# Tuning a minibinder against an HPF/RaiA family protein

The target was an HPF/RaiA family ribosome-associated protein from Mycoplasmoides.

Target sequence: MTNLNLQIRWKNMDKDVLAEEYFYNKITKLLDFNFVNVDEKFKAEITYYAKSNKYKSSLSFAIKGRPDVHAKSNEYSNLQHSINELVEKTLDQLRRIKTQFKNN

Starting binder sequence: MSEAVRETVRRNPFFLRLYRLLREAFERGRAEGEAAAETALQLFSDDPDYVRGIRAAAEEFRRQ

This is the structural model for those sequences.
Amino acid sequence: MTNLNLQIRWKNMDKDVLAEEYFYNKITKLLDFNFVNVDEKFKAEITYYAKSNKYKSSLSFAIKGRPDVHAKSNEYSNLQHSINELVEKTLDQLRRIKTQFKNN
Amino acid sequence: MSEAVRETVRRNPFFLRLYRLLREAFERGRAEGEAAAETALQLFSDDPDYVRGIRAAAEEFRRQ
């Protein structure tokens, strides 16, 4: 059962359904945090840079009681690597936020 | 569905989504299916369970 509302903007490239599936697979870990609401819209952008043959990814979404989370990757020739870095950066932000909620 | 695919689904039910995408690609044509499987293997190269599942699914679809 897939519950995430993930909207990907594909910039300078065509939509890639397999890359979308990989992205979706990687971001399900964000739901492990109780202040991340599955009903929220997860807005992503994947940008292809033809001159350098590299990819950059970004993600933004709302969380309970805090400003929106924003993350982006560096540019990588491997789209998988861009998405992995993006997710790790996002998880790092969520872990810091979780610590802020710890005694509430 | 092969035993390897069933095991992959048991460990990660979301694999069914990829399985269906691969099946649909092979149904459109052998060349398209093979390209989709190759792309999926590159994307999921960091997940050994997915790699095994993708390879098993592609083999299954080649026989159909």
């Amino acid at each position: 059962m897939t519950n995430l509302n993930l909207q990907i903007r594909w910039k300078n490239m065509d939509k890639d359904v397999l890359a979308e599936e990989y992205f979706y697979n990687k971001i399900t870990k964000l739901l492990d945090f109780n202040f991340v609401n599955v009903d929220e819209k997860f807005k992503a952008e994947i940008t292809y840079y033809a001159k350098s043959n590299k990819y950059k990814s970004s993600l933004s979404f709302a969380i309970k009681g805090r400003p929106d989370v924003h993350a982006k990757s560096n540019e990588y020739s491997n789209l998988q690597h861009s998405i992995n870095e993006l997710v790790e950066k996002t998880l790092d932000q969520l872990r810091r936020i979780k610590t802020q909620f710890k005694n509430n | 569905m092969s035993e390897a695919v069933r095991e992959t689904v048991r460990r990660n039910p979301f694999f069914l989504r990829l399985y269906r995408l691969l099946r649909e690609a092979f149904e459109r044509g052998r060349a398209e299916g093979e390209a989709a499987a190759e792309t999926a293997l590159q994307l999921f190269s960091d997940d050994p369970d997915y790699v095994r599942g993708i390879r098993a699914a592609a083999e299954e679809f080649r026989r159909q």

All structures and changes in binding described here were computed, and none was checked by measurement.

## Binder helices 2 and 3

The first design combined Q42R and F44Y on binder helix 3. Q42 had only grazed target Q80, while F44 had packed against target E21, Y22 and N25. Predicted affinity increased greatly, and this design became the reference, the best so far and the basis for further mutations. R42 still only grazed Q80, and Y44 packed on Y22 alone. Binder L21 gained contact with target L18, while binder S45 and D46 lost polar contacts. These shifts did not readily explain the gain, and neither mutation could be credited separately.

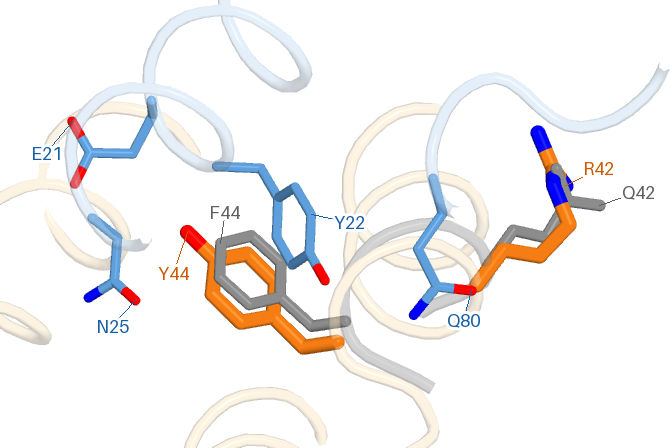
F44Y and Q42R near target E21, Y22, N25 and Q80, with old side chains gray, new ones orange and target residues blue. Here and below, any dashes link polar atoms that lie close in one sampled model; the text counts only contacts that most of the models share.

The next design paired R17M with L18E on binder helix 2. R17 had packed on target E21 and Y24 and formed a salt bridge with E21, whereas binder L18 had lightly brushed target L18 and E21. The pair badly underperformed in silico, and no reliable pose emerged. Removing a positive charge and adding a negative one near the target's glutamate may both have hurt.

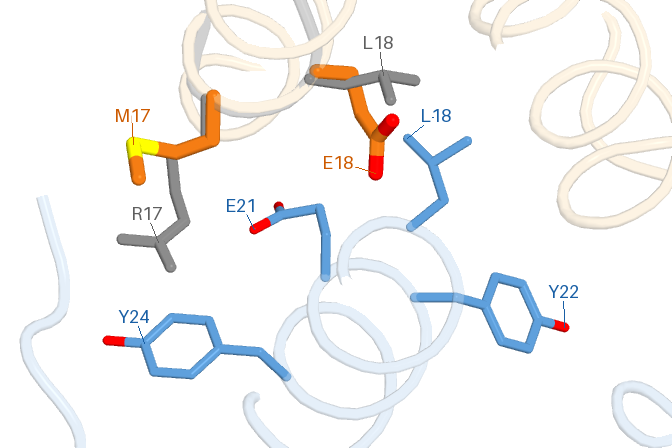
R17M and L18E overlaid on the reference pose, with target L18, E21, Y22 and Y24.

R17N and Y44Q replaced the binder's salt-bridging arginine and the tyrosine resting on target Y22. Predicted affinity fell sharply, and the binder could not be placed with confidence. Asparagine is short and neutral and glutamine has no ring, so either might have removed an anchor.

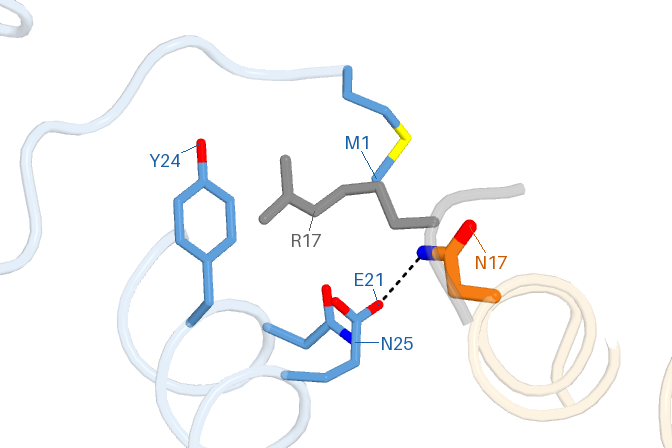
R17N with target M1, E21, Y24 and N25.

## Around target Y24 and Q80

F14R was tried together with L43Y. Binder F14 had lain against target M1, Y24, N25 and T28. Binder L43 had packed on target L18, A19 and Y22, with a backbone hydrogen bond to Q80. The combination was predicted to be highly damaging. Y43 kept those contacts and added packing on Q80. R14 formed a salt bridge with target E21 and packed on Y24, but binder R17 lost its own contact with Y24. The new interactions apparently did not make up for what was disturbed.

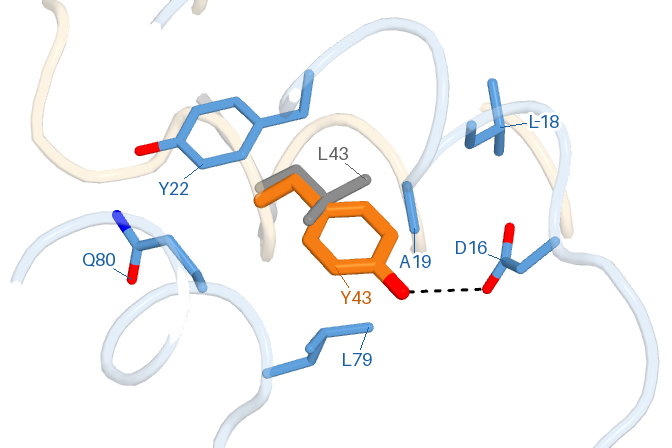
L43Y among target D16, L18, A19, Y22, L79 and Q80.

Another design made R17K, at the residue that engaged target E21 and Y24, and R42V, at one that barely reached target Q80. It underperformed the reference in silico by a wide margin. K17 preserved the salt bridge and packing with E21 but no longer touched Y24, while V42 only skimmed target N78 and Q80. Arginine's flat guanidinium group may suit a tyrosine ring better than lysine's amine does, though R42V could also have been responsible.

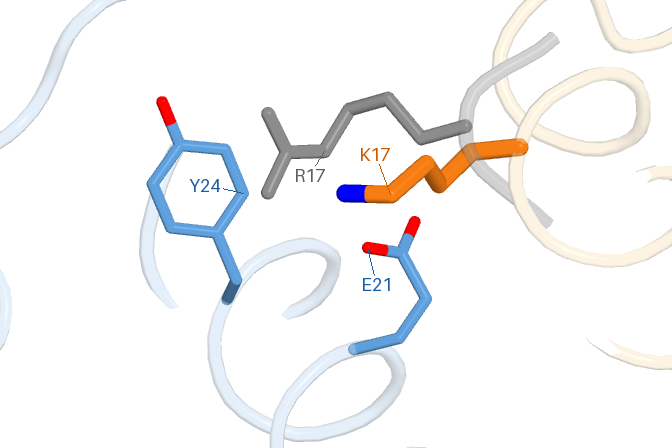
R17K beside target E21 and Y24.

F14R was then made alone, again removing the ring that contacted target M1, Y24, N25 and T28. Predicted affinity decreased, though less than with L43Y present, which suggested that the bulkier Y43 had carried its own cost. R14 bridged to target E21 and packed on Y24 and N25, but it gave up M1 and T28, and binder R17 again lost Y24. The neighboring arginines may have competed for the same patch.

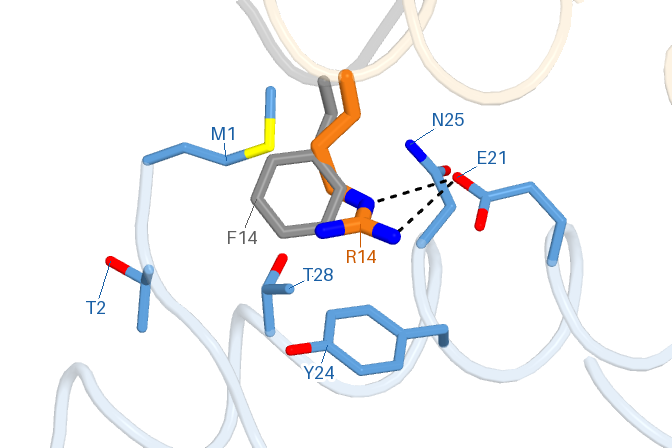
F14R with target M1, T2, E21, Y24, N25 and T28.

F14I altered the same phenylalanine, accompanied by A36V on helix 3, where the alanine had scarcely touched target L18. A steep drop in affinity was predicted. I14 retained Y24 and T28 but not M1 or N25. V36 packed on target L18, while binder L21 lost its hold there. Branched isoleucine may have fitted poorly, or valine may have displaced a more useful contact.

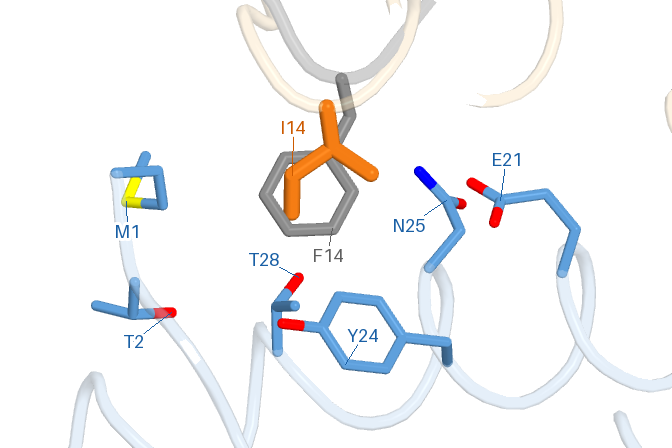
F14I with target M1, T2, E21, Y24, N25 and T28.

F14M exchanged that ring, with its contacts on target M1, Y24, N25 and T28, for a flexible nonpolar chain. This design outperformed the reference in silico and replaced it. M14 packed on Y24, N25 and T28, without M1. The gain therefore did not seem to come from extra contacts. Methionine perhaps followed the surface more comfortably, without arginine's charge or isoleucine's branching.

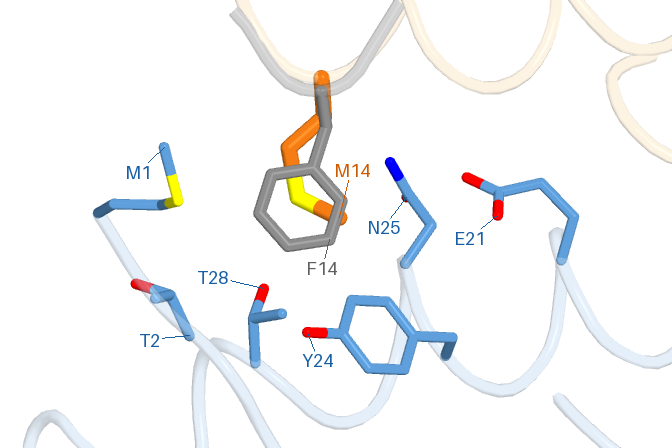
F14M with target M1, T2, E21, Y24, N25 and T28.

## Target L18, E21 and the binder's flanking helices

With M14 carried forward, L21F enlarged a binder leucine that had packed on target L18 and E21. The mutation was predicted to be severely damaging, and the model gave no dependable pose. A rigid ring was probably too bulky for the space leucine had filled.

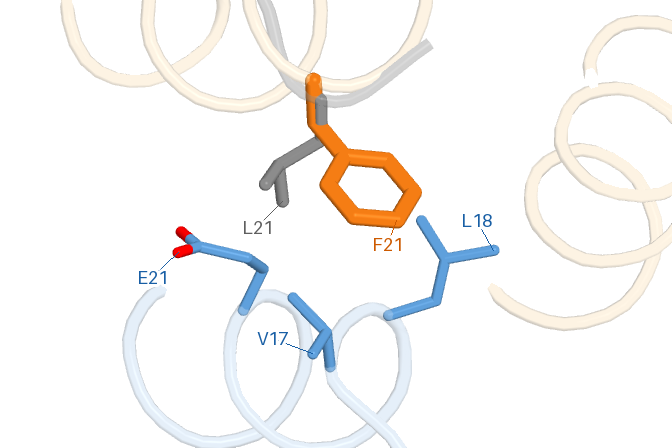
Binder L21F near target V17, L18 and E21.

T8V changed a residue on binder helix 1 that had no consistent contact with the target. It was predicted to be tolerated, with essentially no change, and was not retained. V8 also stayed clear of the target, which likely explained the indifference.

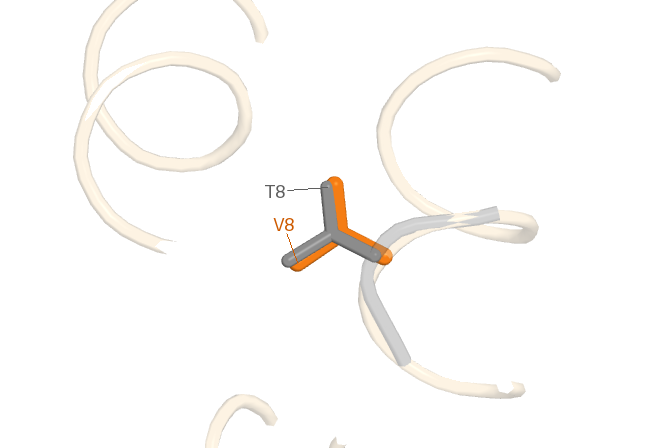
Binder T8V, with no target residue close enough to be drawn.

L21E put an acid in place of the binder leucine lying against target L18 and E21. Predicted affinity decreased greatly. The new glutamate packed on target V17 instead and sat close to target E21. Repulsion between like charges, together with the lost hydrophobic contact, was the likely cause.

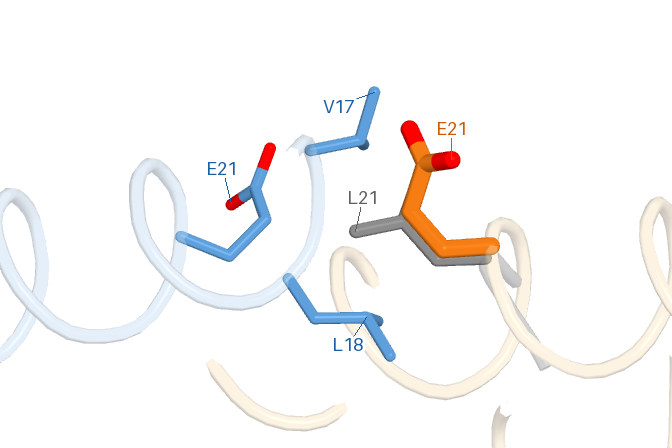
Binder L21E near target V17, L18 and E21.

On binder helix 4, Y50F removed the hydroxyl from a tyrosine that had hydrogen-bonded to target N25. The design underperformed in silico. F50 made only glancing contact with N25, suggesting that the hydrogen bond had been worth keeping.

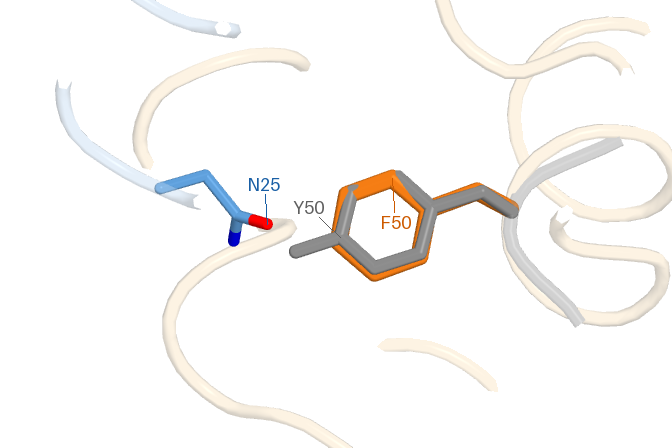
Y50F beside target N25.

L21N offered a neutral polar side chain where the binder's leucine met target L18 and E21. Predicted affinity dropped heavily, and the binding pose was left uncertain. Since a larger aromatic, an acid and now an amide had all fared poorly, the site appeared to need both leucine's shape and its nonpolar character.

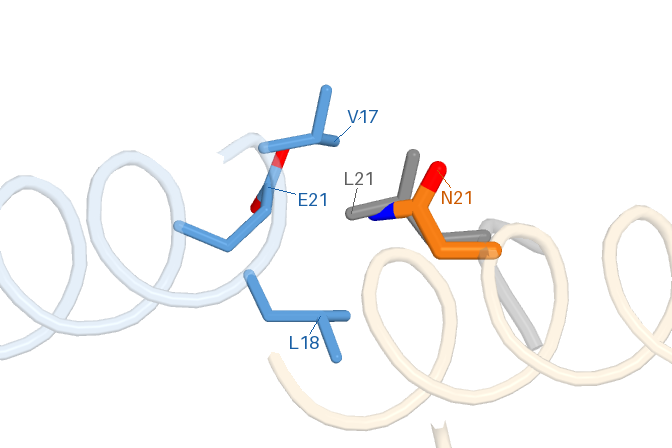
Binder L21N near target V17, L18 and E21.

R17Y and L18V changed the arginine bridging to target E21 and packing on Y24, along with the adjacent binder leucine, which had made only marginal contact. The pair was predicted to be very damaging and yielded no credible pose. Tyrosine could not supply the salt bridge, and valine is less favorable in a helix than leucine, so either mutation might have contributed.

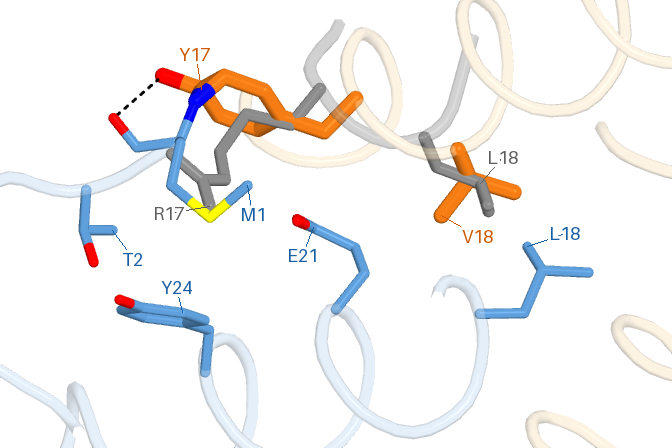
R17Y and L18V with target M1, T2, L18, E21 and Y24.

## The surface around target Y22

Y44M substituted methionine for the binder tyrosine that packed on target Y22. It fell far short of the reference in silico, with no well-defined pose. The flexible chain that had suited position 14 seemed a poor substitute here for a flat aromatic face.

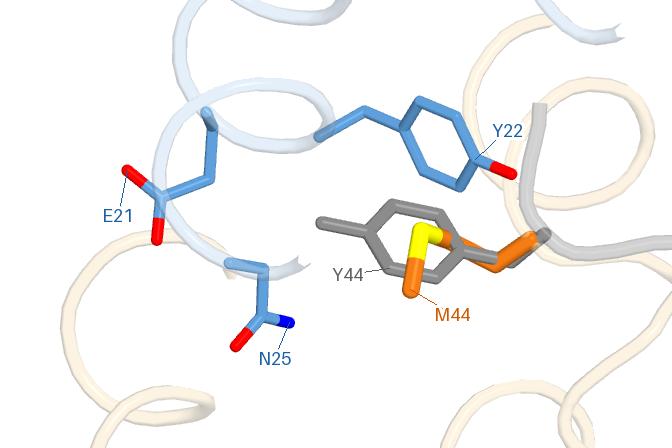
Y44M with target E21, Y22 and N25.

Y44R replaced the same ring on target Y22 with a positively charged side chain. A large decrease in affinity was predicted. R44 nevertheless formed a salt bridge with target E21 and packed on Y22 and N25, and binder L18 gained packing on E21. The contacts alone did not explain the loss, although it was consistent with a preference for an aromatic ring.

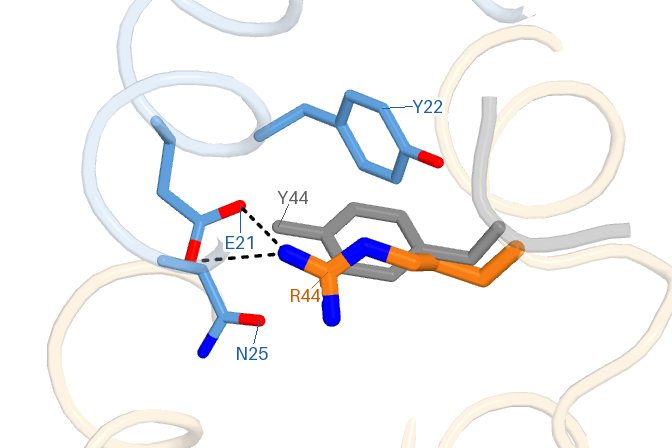
Y44R with target E21, Y22 and N25.

Y44W placed a larger ring system where the binder's tyrosine had met target Y22. The mutation was predicted to be advantageous, and this design became the reference. W44 packed on both E21 and Y22, and binder L43 gained packing on target Q80. The broad indole probably covered more of the surface while preserving the aromatic contact.

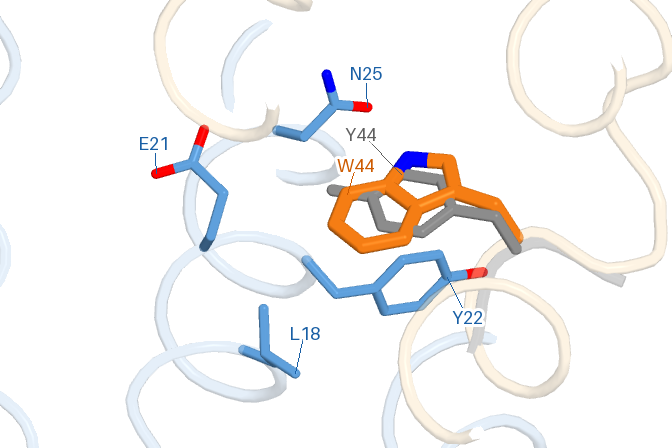
Y44W with target L18, E21, Y22 and N25.

L18R and R42K were added to the W44 design. Binder L18 had only brushed target L18, and R42 had barely met target Q80. Predicted affinity decreased sharply, and no trustworthy pose was found. Such light contacts offered little explanation. A charge near the target's leucine may have been unfavorable, but the two mutations were not tested separately.

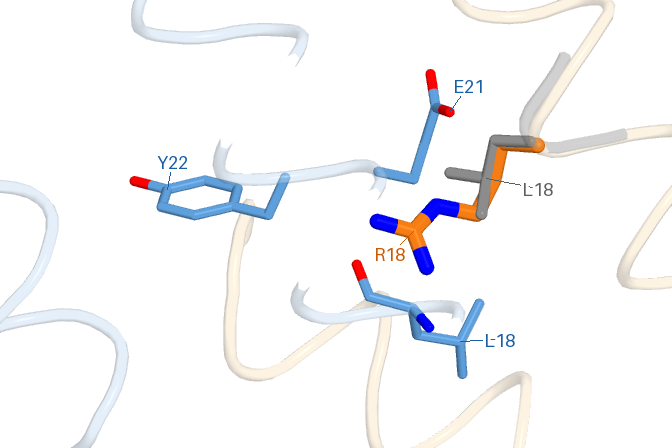
Binder L18R overlaid on the reference pose, with target L18, E21 and Y22.

## What the target wants from a binder

The best design overall carried F14M, Q42R and F44W, the tryptophan having arrived by way of tyrosine. It far outperformed the starting binder in silico, and its interface was modelled with confidence.

Final binder sequence: MSEAVRETVRRNPMFLRLYRLLREAFERGRAEGEAAAETALRLWSDDPDYVRGIRAAAEEFRRQ

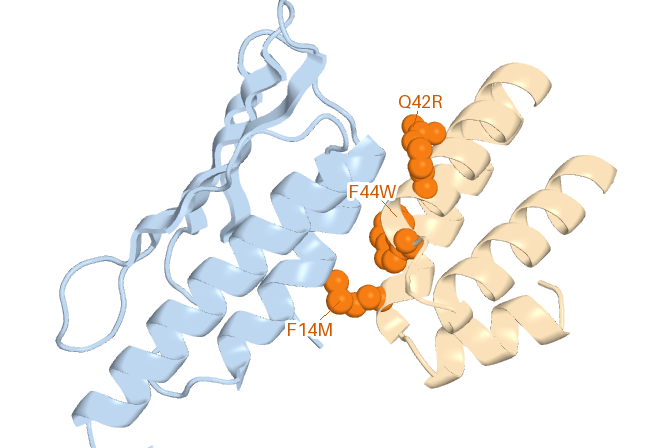
The final complex, with the target pale blue, the binder pale orange and side chains that differ from the start shown as orange spheres.

On binder helix 2, the predictions favored flexible, nonpolar methionine at position 14 against target Y24, N25 and T28, and leucine at 21 against target L18 and E21. They also supported arginine at 17, which both paired with target E21 and packed on Y24, although it was only ever replaced alongside another mutation.

On helix 3, they favored a large aromatic at 44, with tryptophan covering target E21 and Y22. Binder T39 packed on target L18, and L43 spanned target L18, Y22 and Q80. Hydrogen bonds from the L43 backbone and S45 to target Q80, and from the binder's Y50 hydroxyl to target N25, completed the interface.

The predictions argued against a non-aromatic residue at 44, arginine at 14, a bulky or polar residue at 21, and loss of the hydroxyl at 50. More tentatively, they discouraged enlarging binder L43 or replacing binder L18 or R42. Extra salt bridges to target E21 did not improve predicted affinity, whereas well-fitted nonpolar and aromatic side chains appeared to do so.